# Mutating a minibinder against a peroxiredoxin

Our target was a thioredoxin-dependent peroxiredoxin from Hyphomicrobiales: MQKQKKSDQPSEDRPQREAAPLGIQLSAYERESRTRRPDFAAAYDALVARLEALDRGDIGPKLGERMPSFMMPDQKGRLVSLESLLRSGPAVISLNRGHWCPYCKMELRSLAASHDRIKGLGASVVAIMPETAQATADYVRENDLPFPVLSDIDLGYALSLDLIFWVGAEVQRLYQEAGVALDQYQGRDGYFLPMAAKFIVGRDGLVKARQVNIEFRERMEPETIVGVLEQLRAGL

We began with this 72-residue minibinder: MTEIEINSDDPEVRRRAEAFLAAEEKVLRRHGLDEDADIRLTVTVDGRIITMRNDVEVNGQRYTIVHQVRLS

Here is the predicted structure of the unmutated complex.
């Protein structure tokens, strides 16, 4: 017999549990999913190994380089440009794989939980996904995201950043069997995805911090983002 | 095989177009797909907007990648 608890009553007199760091949450999910779907775990390990042999995570805009411009629709169909974000301060730019990705969901919920701190440091946040405005609108609503999600529907921006990769035949097959229909979500065959990545761009348009996650089950901690923004605010 | 169609003489448009094609070729080469790929790059300019389009056919699959940018 399952009973819904009212959060206001029992928790007012109890210590608040500190939310686990994002990396702990991601690792816990990965461990559980390896047990539940060892076929995906093996395919993901092989994919990561192949991509690491090709790159080593030094792809995409580098520290001190100018972040390439964009102009993409948010979840409401409104065009958002990099320049418009930078007018008010630094920008935190999150490249994400799609609504279907549980690692992206955990990451973006964690980023949402830190959003007030980020905004208080004068920065804006956007996520970018290769999905329609309708899909991003649903995603923003379902996850209560306090920041826009931009549509890079044809992967053009991600390609221009050197941040797309081919999932390979085995991962493609597993996605198709599991109902992760990239061809429907993105409108193309190819089975390419954006590399999960985070960039912090200063008001001057230059990359101040970056993390490109060839190991896509790992993501930049919100505390790293906050630390970088604190340094930028202090002039360091 | 690569085919290129650019409807502008502007050096900046050509520079961006060549970079977008090179990015596609780099991704395909990185994944060992370049020997079997056909790419058609089409670039159109409408006012200040450049639209760059790579139409790709590789291993019987077709996809399109499109990027739009504003000239400064």
């Amino acid at each position: 017999m399952q009973k819904q608890k009212k959060s206001d009553q029992p928790s007012e007199d109890r210590p608040q549990r500190e939310a686990a760091p994002l990396g702990i949450q991601l690792s816990a999910y990965e461990r559980e999913s390896r047990t539940r779907r060892p076929d995906f775990a093996a395919a993901y390990d092989a994919l990561v190994a192949r991509l690491e042999a090709l790159d080593r995570g030094d792809i995409g805009p580098k520290l001190g380089e100018r972040m390439p411009s964009f102009m993409m629709p948010d979840q409401k169909g409104r065009l958002v440009s990099l320049e418009s974000l930078l007018r008010s301060g630094p920008a935190v730019i999150s490249l994400n794989r799609g609504h279907w990705c549980p690692y992206c969901k955990m990451e973006l919920r964690s980023l949402a939980a830190s959003h007030d701190r980020i905004k208080g440091l004068g920065a804006s946040v956007v996520a970018i996904m290769p999905e329609t405005a309708q899909a991003t609108a649903d995603y923003v609503r379902e996850n209560d995201l306090p920041f826009p999600v931009l549509s890079d529907i044809d992967l053009g921006y991600a390609l221009s950043l050197d941040l797309i990769f081919w999932v390979g035949a085995e991962v493609q097959r597993l996605y198709q069997e599991a109902g992760v229909a990239l061809d429907q979500y993105q409108g193309r065959d190819g089975y390419f995805l954006p590399m999960a990545a985070k960039f912090i761009v200063g008001r001057d348009g230059l990359v101040k911090a970056r993390q490109v996650n060839i190991e896509f089950r790992e993501r930049m901690e919100p505390e790293t983002i906050v630390g970088v923004l604190e340094q930028l605010r202090a002039g360091l | 095989m690569t085919e290129i169609e650019i409807n502008s003489d502007d050096p900046e448009v050509r520079r961006r177009a060549e970079a977008f094609l090179a990015a596609e070729e780099k991704v395909l080469r990185r994944h060992g797909l370049d020997e079997d790929a056909d790419i058609r790059l089409t670039v159109t300019v409408d006012g200040r907007i450049i639209t760059m389009r790579n139409d790709v056919e590789v291993n019987g699959q077709r996809y399109t990648i499109v990027h739009q940018v504003r000239l400064s």

Let's look at the site. The binder's first helix lay across target Leu159, Asp162 and Ile164, reaching Trp166. Its fourth strand ran past target Phe192, Gly156 and Met71. Every structure and binding effect I describe was predicted by computation, not measured.

Each candidate was made from the parent, the best design so far. Residues belong to the binder unless I call them the target's.

## Leu28 to Phe, Leu33 to Ile, Tyr63 to Phe

Here the mutations sharply lowered predicted binding. Leu33 had rested on target Trp166, and Tyr63 on target Gly190 and Phe192. No reliable complex emerged, so I can't say what replaced those contacts.

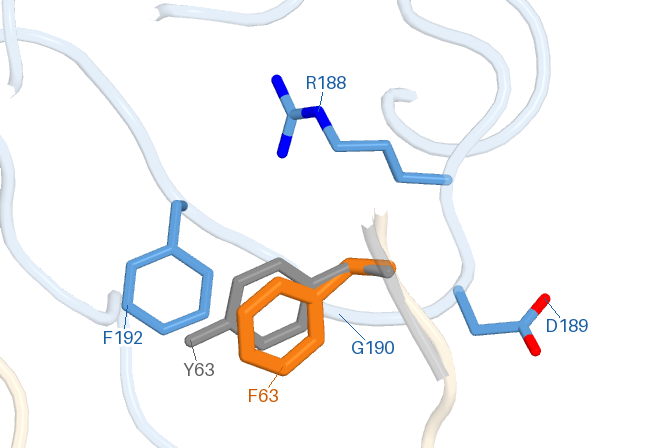
Tyr63 (gray) to Phe (orange), with target Arg188, Asp189, Gly190 and Phe192 in blue. Each close-up shows one of several predicted models, with close polar atoms joined by dashes; the description keeps to bonds found in a majority of the models.

## Phe20 to Ile, Lys26 to Arg, Ile49 to Ala

These mutations greatly weakened modelled binding, leaving the binder's placement uncertain. Arginine kept the charge that had paired Lys26 with target Asp162, so losing Phe20's ring from target Gly156 and Leu159 may have mattered more.

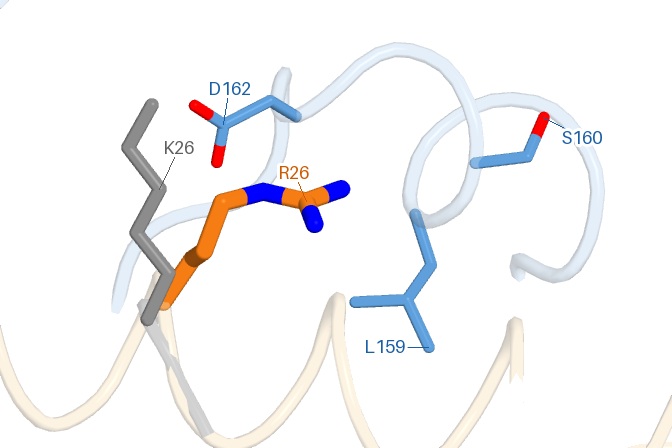
Lys26 to Arg, near target Leu159, Ser160 and Asp162.

## Leu33 to Trp, Tyr63 to His, Thr64 to Tyr, His67 to Gln

This candidate's predicted affinity came out far behind the parent's, with no dependable structure. His67 had lain against target Gly156 and Tyr157; glutamine removed its ring, while tryptophan possibly crowded target Trp166.

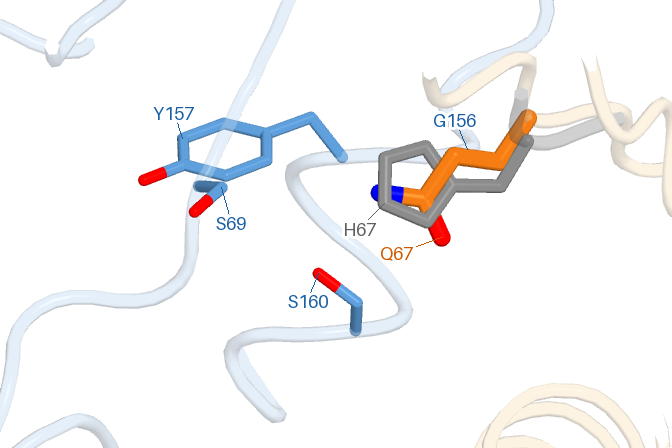
His67 to Gln, near target Gly156, Tyr157 and Ser160.

## Ala23 to Leu, Arg62 to Tyr, Val66 to Ile

Here the mutations raised predicted binding, giving us a new parent. On the helix, Ala23 had reached only target Leu159; the longer leucine also covered target Ser160 and Asp162. On the strand, Tyr62 gained a backbone hydrogen bond to target Asp189, while Ile66 kept valine's contacts. Better packing or the new bond could have contributed.

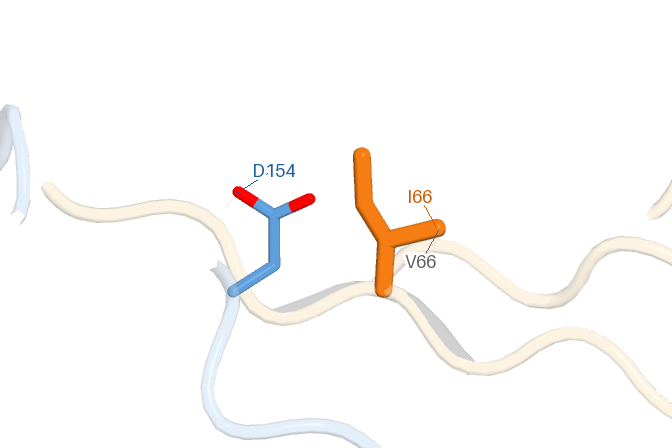
Val66 to Ile, beside target Asp154.

## Glu24 to Met, Lys26 to Tyr, His31 to Ile

This set severely weakened computed binding, and the binder couldn't be placed reliably. His31 had hydrogen-bonded to target Arg50 and the backbone of target Trp166. Isoleucine's side chain could do neither, nor could tyrosine replace Lys26's salt bridge.

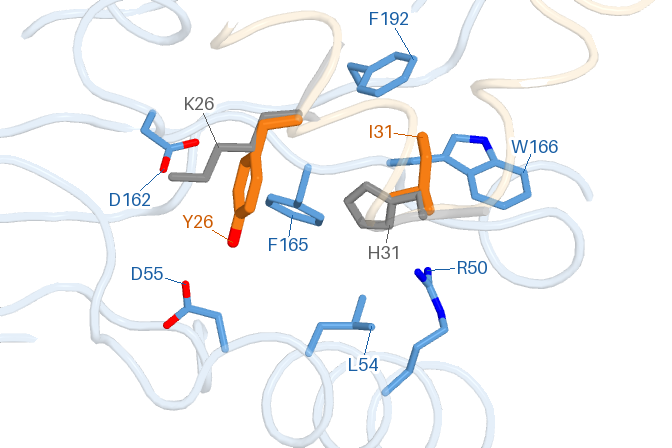
His31 to Ile and Lys26 to Tyr, overlaid on the parent's pose near target Arg50, Asp162 and Trp166.

## Leu33 to Val, Ile66 to Arg, His67 to Ser

Expected affinity fell far behind the parent's, without a trustworthy arrangement. Arginine might have suited target Asp154, but the smaller valine and serine perhaps sacrificed packing on target Trp166 and Tyr157.

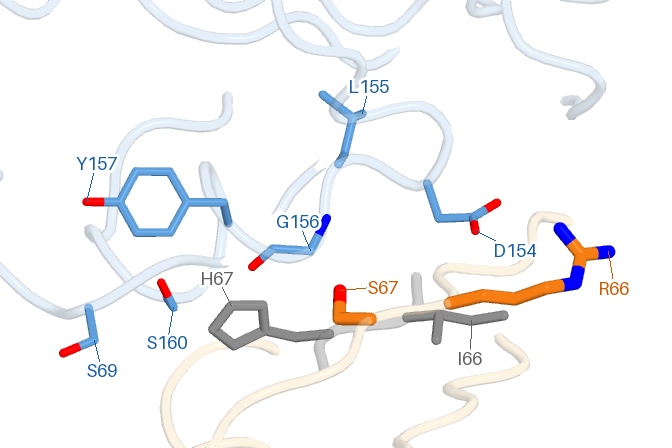
His67 to Ser and Ile66 to Arg, overlaid on the parent's pose near target Asp154 and Tyr157.

## Phe20 to Leu, Leu23 to Lys, Leu33 to Val

Here predicted binding dropped steeply, and the geometry remained unresolved. Phe20 and Leu23 had both covered target Leu159, so a smaller residue and a charged one plausibly disrupted that hydrophobic patch.

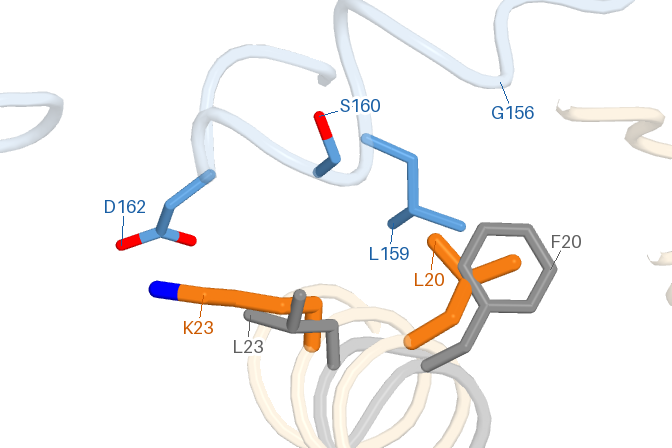
Leu23 to Lys and Phe20 to Leu, near target Leu159 and Asp162.

## Leu23 to Tyr, Glu24 to Lys, Lys26 to Val, His31 to Tyr

These helix mutations greatly weakened modelled binding, yielding no convincing complex. Valine couldn't form Lys26's salt bridge to target Asp162, and tyrosine may have been too large for His31's place by target Arg50.

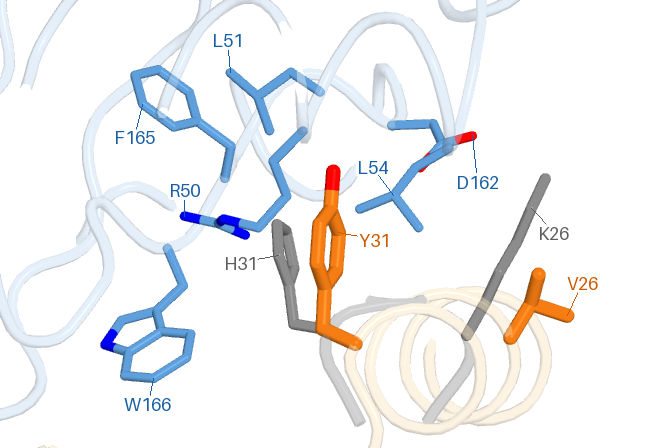
His31 to Tyr and Lys26 to Val, overlaid on the parent's pose near target Arg50 and Asp162.

## Leu33 to Gln, Tyr63 to Phe, Arg70 to Lys

Computed affinity finished far behind the parent's, with the docking uncertain. Two mutations were conservative, but polar glutamine perhaps suited target Trp166 less than leucine had. Tyr63's lost hydroxyl remained another suspect.

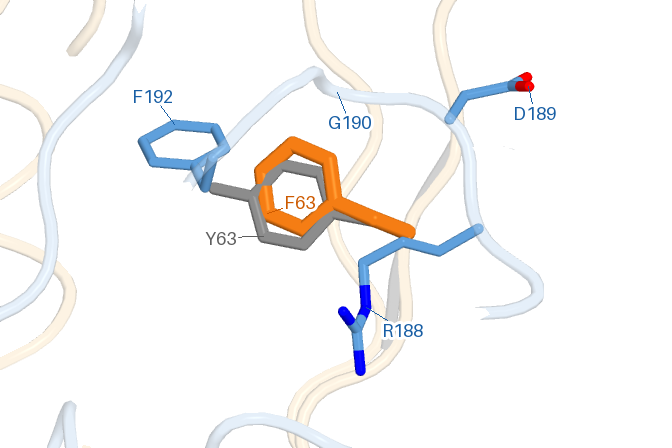
Tyr63 to Phe, overlaid on the parent's pose near target Arg188 and Phe192.

## Glu24 to Ile, Tyr63 to His, Thr64 to Ile, Ile65 to Phe

Here the mutations raised predicted binding, and this candidate became the parent. Ile65 had contacted target Leu155 and Leu159; phenylalanine also reached target Ile164 and Phe192. Ile24 replaced a charge beside target Leu159, and His67 picked up target Ser160.

There were costs, too. His63 kept only target Phe192, Val27 lost that contact, and position 64 lost its backbone hydrogen bond to target Arg188. Fuller hydrophobic packing probably outweighed them.

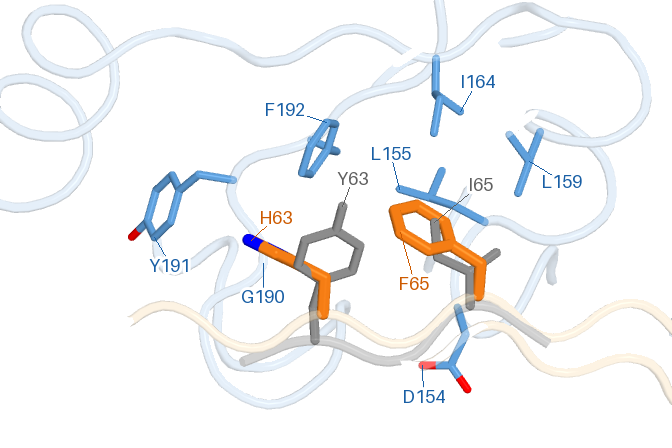
Ile65 to Phe and Tyr63 to His, near target Leu155, Leu159, Ile164 and Phe192.

## Leu33 to Val, Ile66 to Val, Val69 to Thr

These mutations weakened predicted binding. Val66 added a backbone hydrogen bond to target Asp154, Thr69 bonded to target Ser69, and Gln68 met target Met71. But the shorter Val33 lost target Trp166, which may have outweighed those gains.

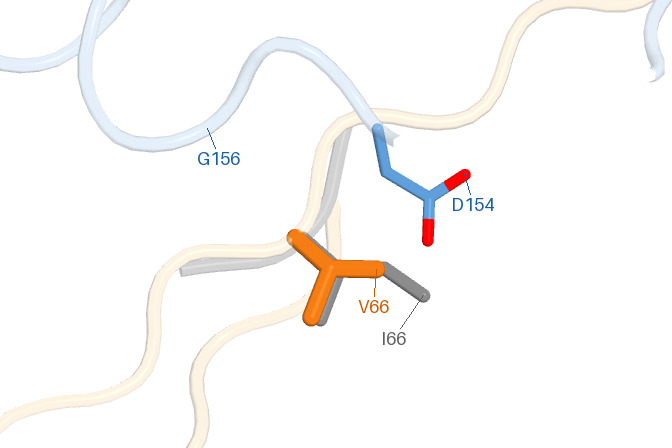
Ile66 to Val, beside target Asp154 and Gly156.

## Leu23 to Ala, Ile24 to Phe, Ile66 to Val

Modelled affinity came out far behind the parent's. Phe24 stayed on target Leu159, and Val66 again added its backbone bond. However, Ala23 gave up target Ser160 and Asp162, and His67 also lost that serine, suggesting that leucine's reach mattered.

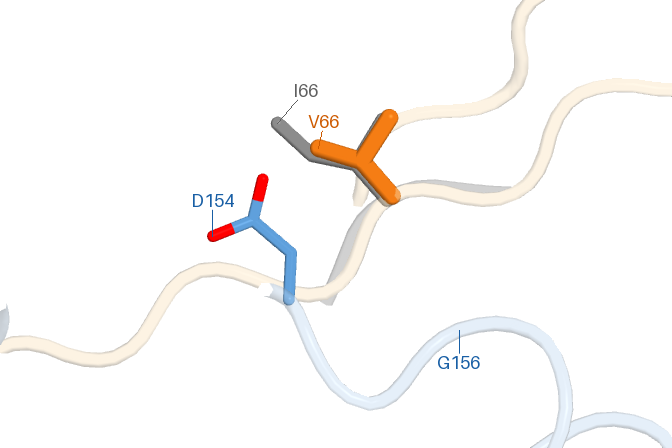
Ile66 to Val, with target Asp154 and Gly156.

## Phe20 to Leu, Ile24 to Arg, Gln68 to Leu

Here the mutations lowered computed binding steeply. Leu20 traded target Gly156 for target Ser160, Arg24 brought charge beside target Leu159, and Leu68 remained peripheral. Phe65 also lost target Phe192, so the hydrophobic cluster may have loosened.

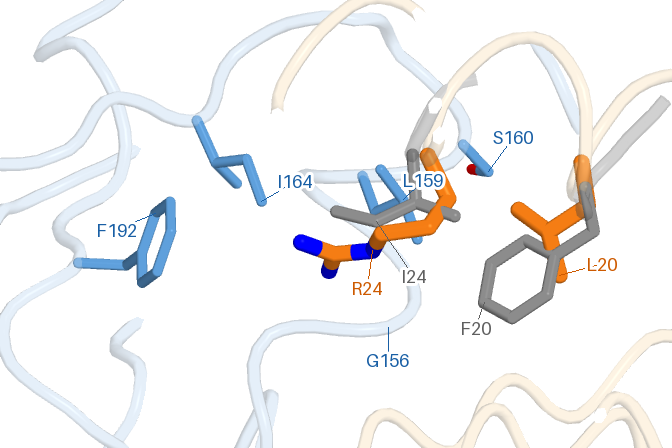
Phe20 to Leu and Ile24 to Arg, near target Gly156, Leu159 and Ser160.

## Leu23 to Phe, Arg30 to Ile, Phe65 to Arg

This combination drastically weakened expected binding, leaving no credible placement. It removed Arg30's salt bridge to target Asp162 and put a charge where Phe65 had sat among hydrophobic residues. Either could have been costly.

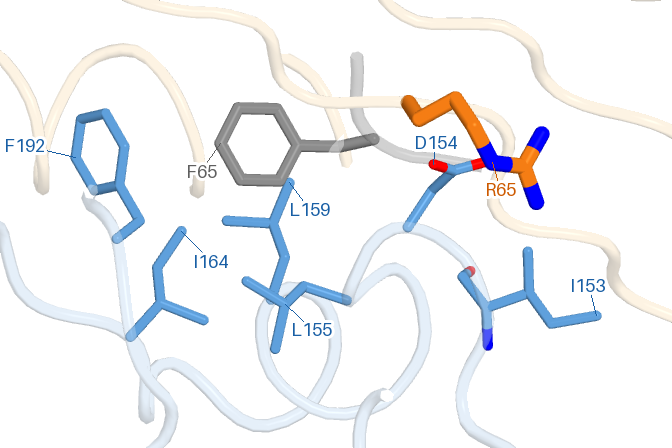
Phe65 to Arg, overlaid on the parent's pose near target Leu155, Leu159, Ile164 and Phe192.

## Phe20 to Tyr, His31 to Asp, Ile64 to Tyr

Predicted affinity landed far behind the parent's. Notice the apparent gains: Tyr20 hydrogen-bonded to target Gly156, Asp31 formed a salt bridge with target Arg50, and Tyr64 leaned on target Asp154. Yet position 31 lost target Phe165 and its hydrogen bond to target Trp166, while Ile66 lost its backbone bond to target Gly156. Those losses apparently counted for more.

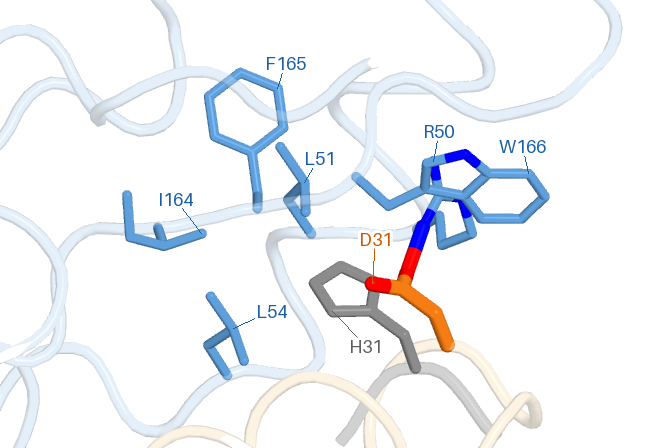
His31 to Asp, near target Arg50, Phe165 and Trp166.

## Phe20 to Tyr, His31 to Leu, Gln61 to Asn, Phe65 to Ile

Here modelled binding fell sharply, with no reliable structure to inspect. Leucine lacked His31's hydrogen-bonding ring, and Ile65 presumably surrendered phenylalanine's extra reach. Gln61 had only grazed the target.

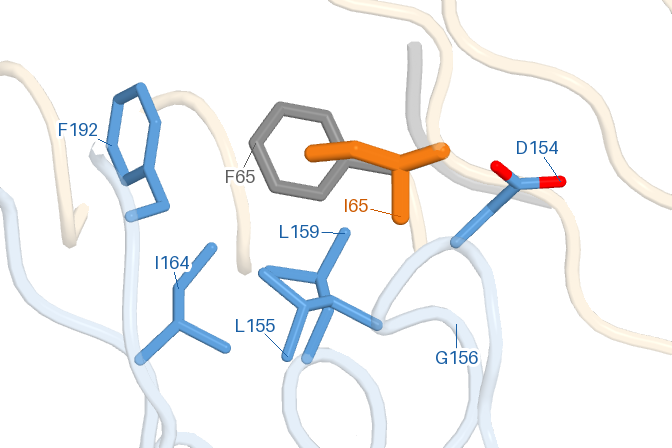
Phe65 to Ile, near target Leu159, Ile164 and Phe192.

## Leu23 to Phe, Arg30 to His, Tyr62 to Gln, Arg70 to Leu

These mutations greatly weakened predicted binding. Phe23 kept leucine's partners, and Leu70 settled against target Met71. The likelier causes were the lost salt bridge from position 30 to target Asp162 and the lost hydrogen bond from position 62 to target Asp189.

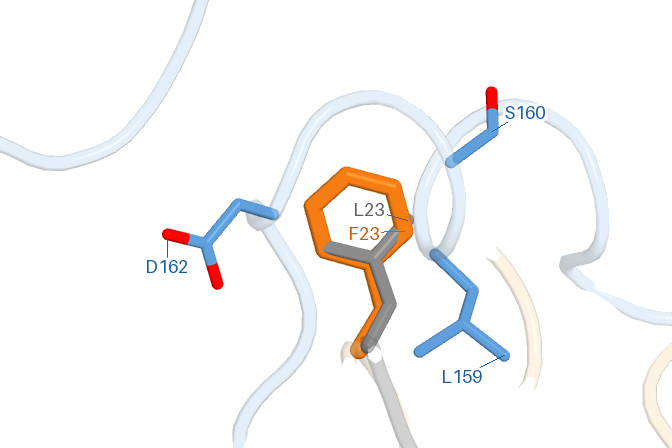
Leu23 to Phe, near target Leu159, Ser160 and Asp162.

## What this target wants from a binder

The best design carried Ala23 to Leu, Glu24 to Ile, Arg62 to Tyr, Tyr63 to His, Thr64 to Ile, Ile65 to Phe and Val66 to Ile. Its predicted binding was far better than the start's, with a confidently modelled interface.

Its sequence was: MTEIEINSDDPEVRRRAEAFLALIEKVLRRHGLDEDADIRLTVTVDGRIITMRNDVEVNGQYHIFIHQVRLS

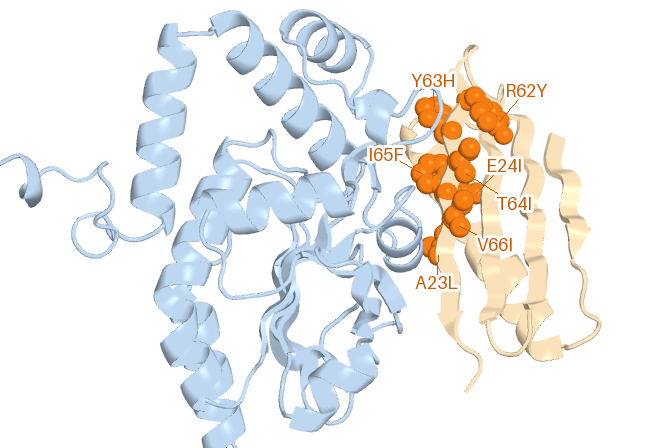
The final complex, with the target pale blue, the binder pale orange and the mutated side chains as orange spheres.

So what should you take away? Mutations always came in groups, so individual preferences remain inferences. The predictions favored hydrophobic side chains around target Leu159: Phe20, Leu23, Ile24 and Phe65, whose ring extended to target Ile164 and Phe192. They favored positive charges at 26 and 30 facing target Asp162, histidine at 31 bridging target Arg50 and Trp166, and leucine at 33 against that tryptophan. Along the strand, they favored backbone hydrogen bonds from 62 and 66 to target Asp189 and Gly156, with His67 against target Tyr157.

They argued against shrinking the hydrophobic cluster, putting positive charge into it, removing either salt bridge, or replacing His31 or Leu33. New polar contacts did not rescue candidates that gave up these established ones.